The target was a guanylate cyclase domain-containing protein from Actinomycetota.

Target sequence: MFTDLVGFSSWALRAGDDQVLRLVRAVTRISEDAVNRHHGTMVKSLGDGHMAVFADTAAAVAACHEMAGSVPSVDVGGDRPQLRTGVHSGHPRVVRRDYLGVDVNIAARVAAAANGGEVLVSGPALENLDRERYVVRRRRAFRAKGTPADLEVFAVVPRHPGG

Starting minibinder sequence: QNFEDEGLFVERKLRSLREKGASDRKMKKFFLKMLRVFLRFLREEGLDSEENIRELVRAFAPVYEEIFQ

Predicted structure:
């Protein structure tokens, strides 16, 4: 799982230093809480961007939707921050504190393709997701540097919006 | 007590700005902005000792040199 904020660098140049600090702290707290609640492990927590690993796609997607729902409520002077998220699954290798290689780069590129508030999943990540709980929409041909040319990417939305 | 993660964060954002065609001037503004934000963080947390400030600057200086030469 990778996340970051839409337009952070441009926004940071316009915002006051206190506003930037408040946003970074709030997003980090929201992200850590969501990852922990869904039993994931935070690998990197770097400002507006985060990387985490989960045992299964459903846990990762649930955490992503929780974060995407909570981040817009952070008050930073009238702007509403938007989180974009990407989930990829490969053959995970447990490497201490860091994960390197093609699958990590794919996850980051999937996240970068998301619109604000969107949760994108790659084809491999989708294989274990319960289709009864989610609406799944395929994106057009997705192409990003360092990803397979035939990689499929899907937007994932809960079928039952909180009640 | 090091700030390598903060330096890496700023470097990643600067590289992204360059990929999008941002000028060196805009990138330097962003670099200085983030340095001020992290210095303010240290001050608000009561962690603005001379040693911590030096270590933050030490983490940021190589980023400036590598990006802007």

All structures and binding outcomes described here were predicted by a model, and none was measured in an experiment.

## Design 1: M34→R

For M34→R, predicted binding to the target was lower. In the starting design, M34 on the binder's second helix rested against target F8 and V20; with arginine there, the binder could not be placed reliably. A long, charged side chain was probably a poor match for this nonpolar patch. The starting design remained the incumbent.

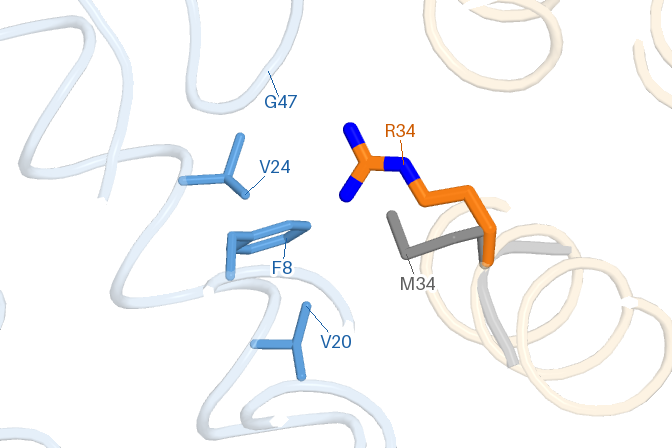
M34→R laid onto the earlier design's pose, with the old side chain in gray, the new one in orange and target F8, V20, V24 and G47 in blue. In every panel, a dashed line is a polar contact in that particular model; the text goes by what most predictions agree on, which may be fewer bonds.

## Design 2: L8→E/F9→M

The predicted effect of L8→E/F9→M on binding was positive. On the binder's first helix, L8 had made no lasting contact, whereas E8 formed a salt bridge with target K44. Binder F9 had lain against target F8, L46, G47 and D48, and the slimmer methionine kept only L46. Binder K33 also lost its packing against target D17.

The new charge pair may have outweighed these losses, or methionine may have fitted the target's loop more easily, but neither change was tested alone. This design became the incumbent.

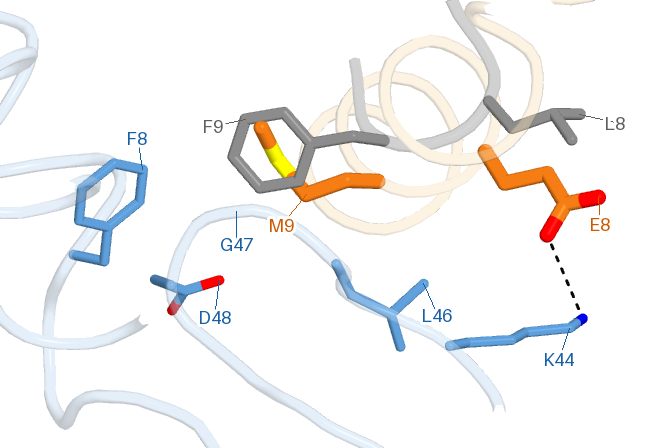
L8→E/F9→M beside target F8, K44, L46, G47 and D48.

## Design 3: F30→M/K33→F

Per the model, F30→M/K33→F probably lowered affinity for the target a great deal. On the second helix, binder F30 had covered target F8, S9, A12 and L13, while K33 had hydrogen-bonded to the backbone of target A15 and paired with D17. The variant had no dependable bound arrangement. Phenylalanine cannot make lysine's polar bonds and methionine lacks a broad ring, so either change could have been responsible. Both were discarded.

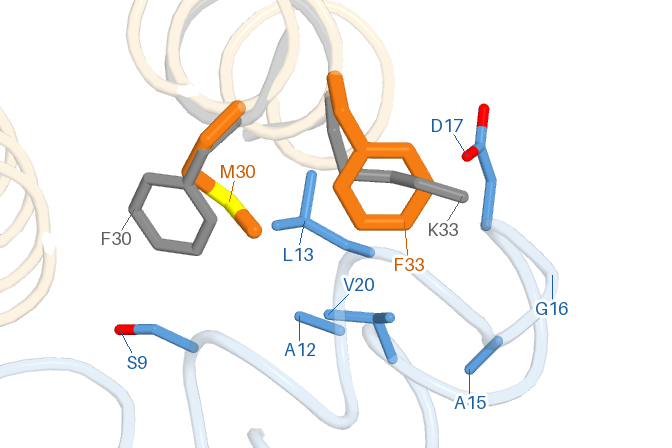
F30→M/K33→F laid onto the earlier design's pose, near target S9, A12, L13, A15 and D17.

## Design 4: F41→M

The F41→M form of the binder was predicted to grip the target more tightly. Late in the second helix, F41 had leaned on target L21 and R25; methionine kept L21 and reached V24, although binder E45 lost its salt bridge to target R25. A flexible nonpolar chain probably followed this aliphatic stretch of the target's helix better than a rigid ring. The change was carried forward.

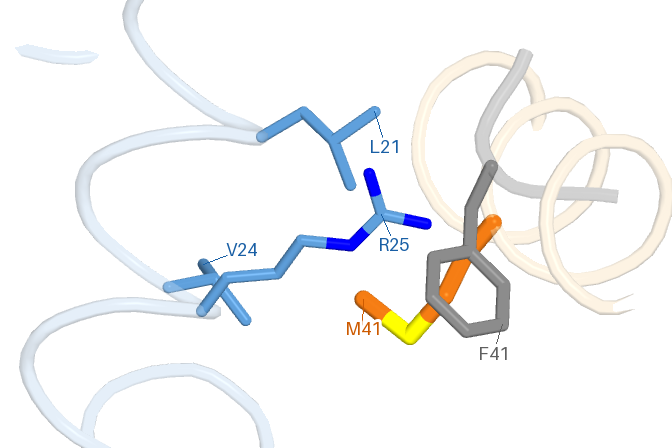
F41→M with target L21, V24 and R25.

## Design 5: F30→S

For F30→S, computed binding was far lower. The ring's contacts with target F8, S9, A12 and L13 gave way to a complex that could not be modelled with confidence. Small, polar serine presumably left that surface uncovered. This single change showed that the model was sensitive to binder position 30 even with K33 intact, and the incumbent kept its phenylalanine.

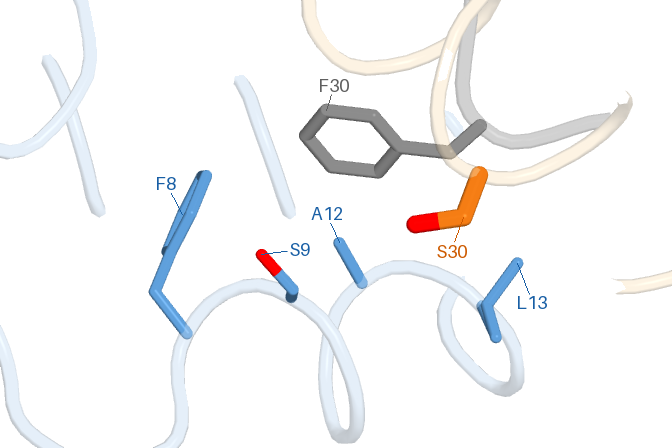
F30→S with target F8, S9, A12 and L13.

## Design 6: E44→D

The modelled effect of E44→D on binding was about neutral. Near the end of the second helix, both acids lay against target R25 and formed a salt bridge with it, suggesting that a shorter chain sufficed while the charge remained. Binder K29 gained a contact with target L13, to no evident advantage. The incumbent was unchanged.

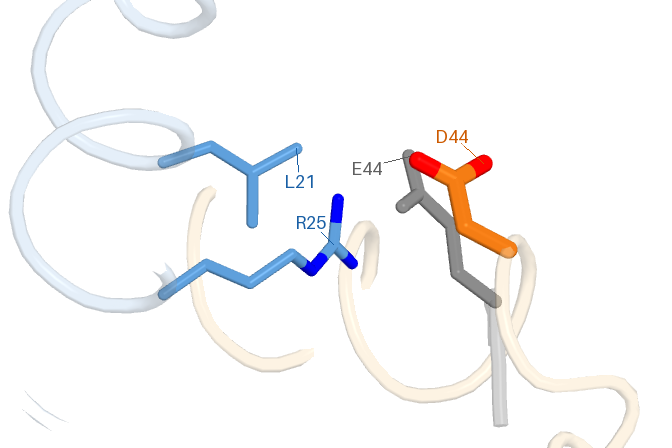
E44→D near target L21 and R25.

## Design 7: Q1→S/K26→Q

According to the model, Q1→S/K26→Q probably boosted affinity. Neither residue at the binder's N-terminus engaged the target steadily. On the second helix, K26 had rested on target L13, which glutamine only grazed. Meanwhile, binder K29 settled against that leucine and hydrogen-bonded to its backbone. Shortening residue 26 may have made room for K29, though the two changes were not separated. Both passed into the incumbent.

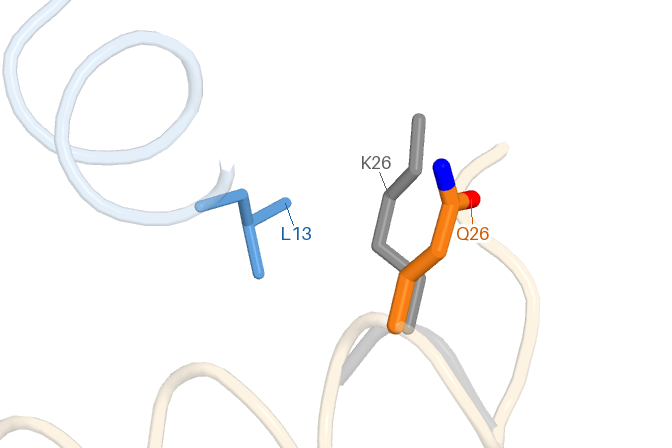
K26→Q beside target L13.

## Design 8: A22→Y

The A22→Y form was expected to hold the target more tightly. Alanine, in the loop between the binder's first two helices, had made no stable contact, but tyrosine reached target L13. Its ring probably buried more of that leucine, extending the nonpolar contact already supplied by binder F30. This design became the incumbent.

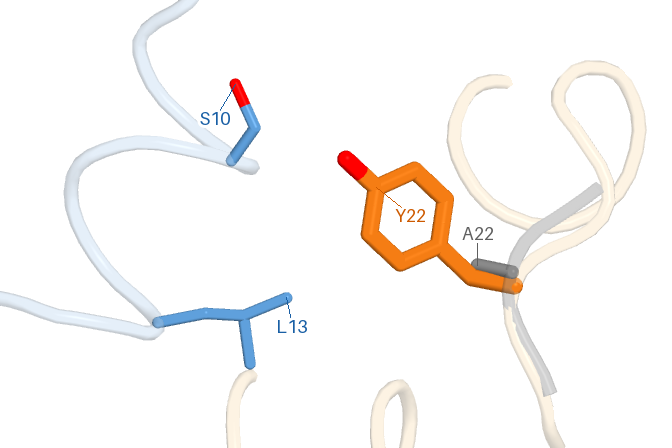
A22→Y near target S10 and L13.

## Design 9: E6→R/E45→D

For E6→R/E45→D, predicted binding was higher. On the first helix, E6 had lacked a steady partner, and arginine only brushed target S45 and L46. On the second, E45 had regained its salt bridge to target R25 in the incumbent, and aspartate preserved it. The backbone of binder M41 gained a hydrogen bond to the same arginine, while binder E44 ceased to pack against it.

The shorter acid may have drawn target R25 into a better position, although a contribution from binder R6 could not be excluded. Both changes were kept.

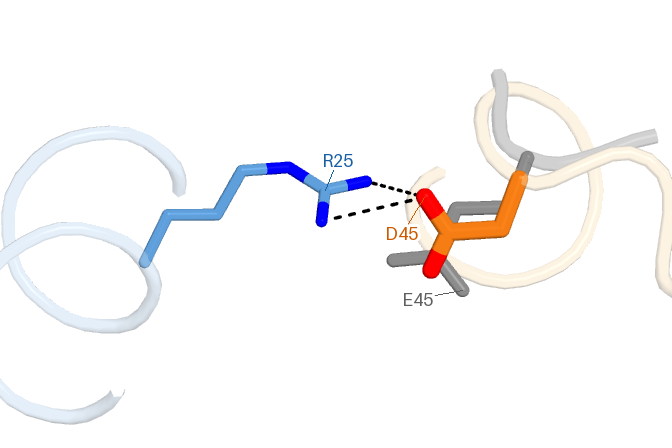
E45→D beside target R25.

## Design 10: E4→G

The computed effect of E4→G on binding was essentially neutral. Neither residue at this early position in the first helix made a persistent target contact. Glycine tends to loosen helices, but that probably cost little so near the chain's end. The incumbent retained E4.

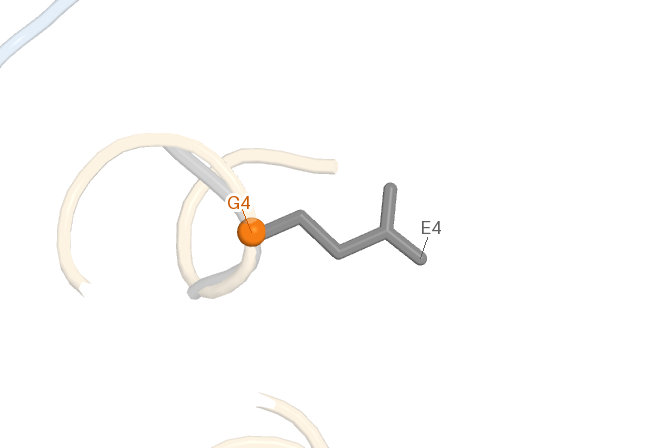
E4→G, with no target residue close enough to be drawn.

## Design 11: M9→L/M34→Y

Per the model, M9→L/M34→Y probably reduced affinity sharply. Leucine at binder position 9 kept methionine's contact with target L46. Tyrosine at position 34 still met target F8 but lost V20. Other contacts along the second helix also disappeared: binder F30 with target F8, binder V37 with target D17, and the hydrogen bond from binder K29 to target L13.

This pattern suggested that the bulky tyrosine disturbed the seating of the helix. The earlier arginine result was also consistent with a snug nonpolar site at position 34, but M9→L may have shared the blame. Neither change was kept.

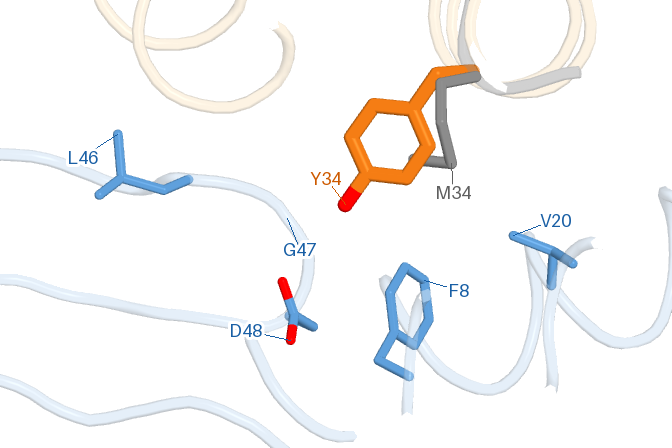
M34→Y among target F8, V20, L46, G47 and D48.

## Design 12: K29→Q

The K29→Q form was predicted to grip the target about as tightly as the incumbent. Lysine on the second helix had lain against target L13 and hydrogen-bonded to its backbone, whereas glutamine made only glancing contact. That bond thus appeared dispensable in this background, which weakened it as an explanation for design 7. K29 stayed.

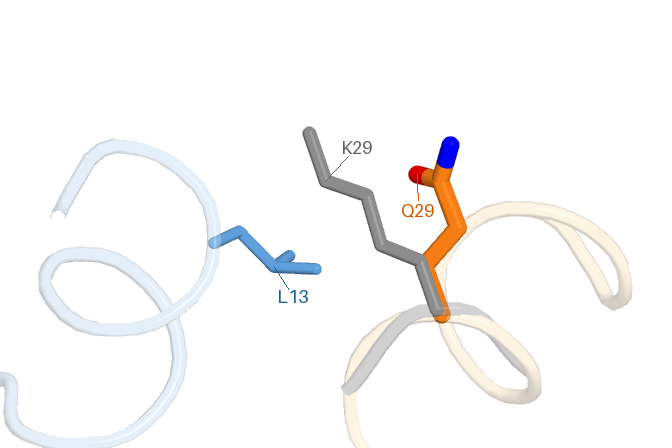
K29→Q beside target L13.

## Design 13: S16→I

For S16→I, modelled binding was roughly steady. Serine on the first helix had no regular partner, and isoleucine just reached target S9. Binder K13 gained contact with target S9, and binder L17 with target L13, but these additions may have buried too little surface to matter. The change was not adopted.

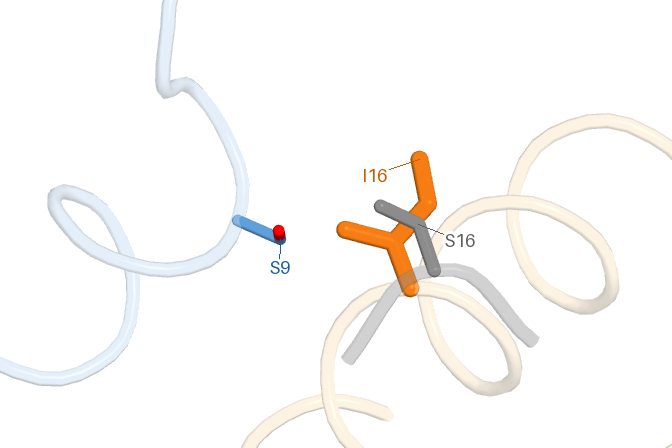
S16→I near target S9.

## Design 14: R36→P

The predicted effect of R36→P on binding was strongly negative. Arginine had formed a salt bridge with target D17, and proline offered no lasting contact in its place. Contacts on the binder's first helix changed too: D5 lost target L46, K13 lost its salt bridge to target D4, and L17 lost target S9, while M9 gained target K44 and G49, and V10 gained target L46.

Proline lacks the backbone hydrogen needed for helical bonding, so it probably distorted the second helix and shifted the binder, besides removing a charge pair. The incumbent stood.

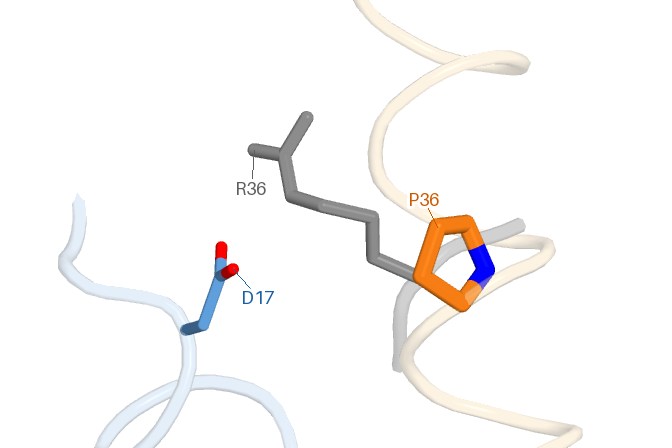
R36→P beside target D17.

## Design 15: L47→I

In the model, L47→I probably did not alter affinity appreciably. Neither isomer, in the loop after the second helix, touched the target consistently. Contacts appeared between binder K13 and target S9 and between binder L17 and target L13, again without a clear benefit. The incumbent kept leucine.

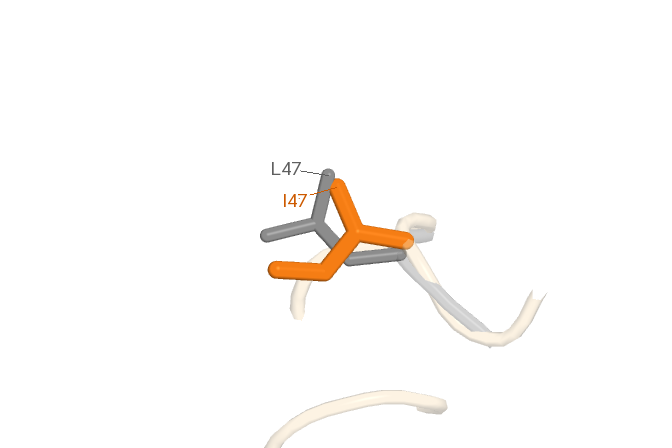
L47→I, with no target residue near enough to show.

## Design 16: R12→K/K13→N

The R12→K/K13→N form was computed to hold the target just about as tightly. In the incumbent's first helix, R12 only skimmed target L46, while K13 formed salt bridges with target D4 and D48. In the variant, K12 took over the bridge to D48, and N13 hydrogen-bonded to that aspartate and lay against target S9. Binder D5 also gained a hydrogen bond to the backbone of target S45, and binder E8 nestled against target K44 and L46. One polar network seemed to have replaced another of similar worth, and the incumbent was retained.

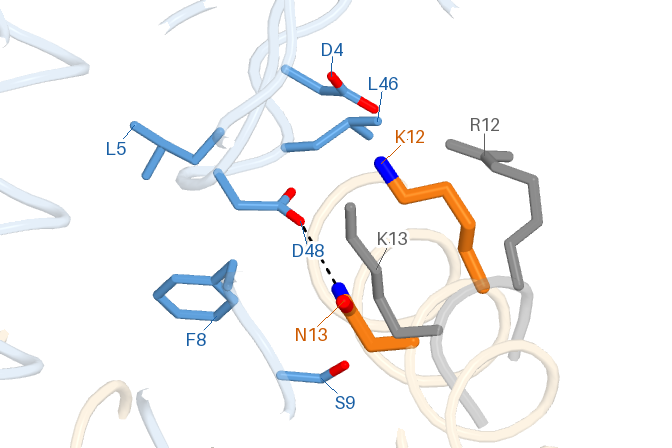
R12→K/K13→N near target D4, S9, L46 and D48.

## Design 17: L47→I/V57→K

For L47→I/V57→K, predicted binding was about the same. Neither loop position 47 nor position 57 on the binder's third helix engaged the target steadily, before or after the changes, which probably explained the lack of effect. Neither change was carried forward.

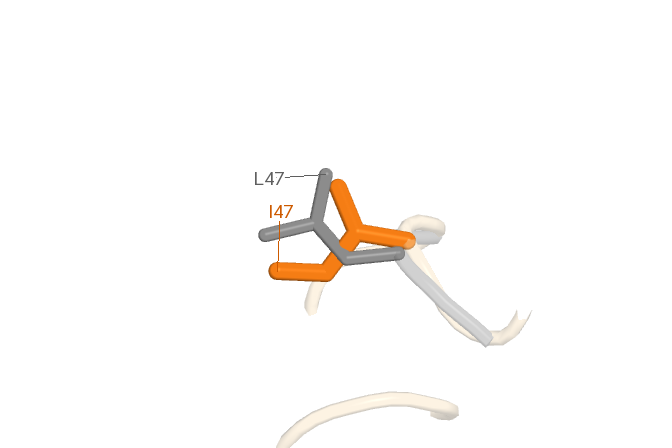
L47→I, with no target residue within drawing range.

## The resulting binder

The best design overall was design 9, which carried Q1→S/E6→R/L8→E/F9→M/A22→Y/K26→Q/F41→M/E45→D. It was predicted to bind far better than the starting design, and its interface was modelled with confidence.

Final sequence: SNFEDRGEMVERKLRSLREKGYSDRQMKKFFLKMLRVFLRMLREDGLDSEENIRELVRAFAPVYEEIFQ

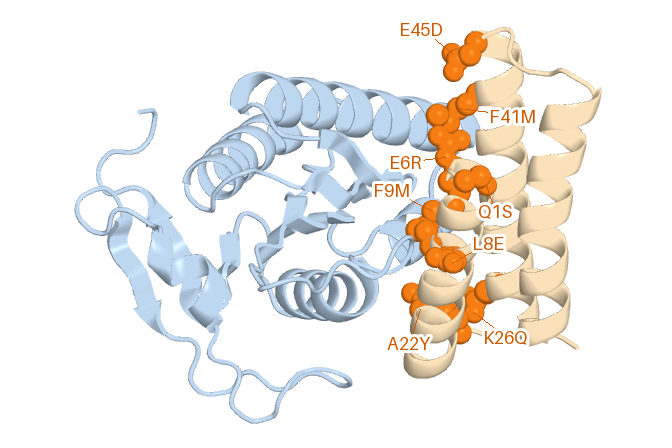
The final complex, with the target in pale blue, the binder in pale orange and the side chains that differ from the start as orange spheres.

The predictions favored a binder whose second helix presented a closely fitted nonpolar face. It placed an aromatic F30 over target F8, S9, A12 and L13, a flexible M34 against target F8 and V20, and another methionine, M41, along target L21, V24 and R25. Binder V37 and F38 completed that face. Beyond it, an aromatic residue at binder position 22 was favored beside target L13, and binder M9, introduced together with E8, covered target L46.

Complementary charges surrounded this core. Binder K33 and R36 met target D17, binder R40 met target D18, and acids at binder positions 44 and 45 met target R25. Binder K13 paired with target D4 and D48, although K12 with N13 served about equally well.

The predictions argued against a small polar residue at binder position 30, arginine at 34 and proline within the second helix. Tyrosine at 34, methionine at 30 and phenylalanine at 33 were also suspect, though each was tested only alongside another change. Changes at binder positions 4, 16, 47 and 57, at or beyond the edge of the interface, offered little predicted gain.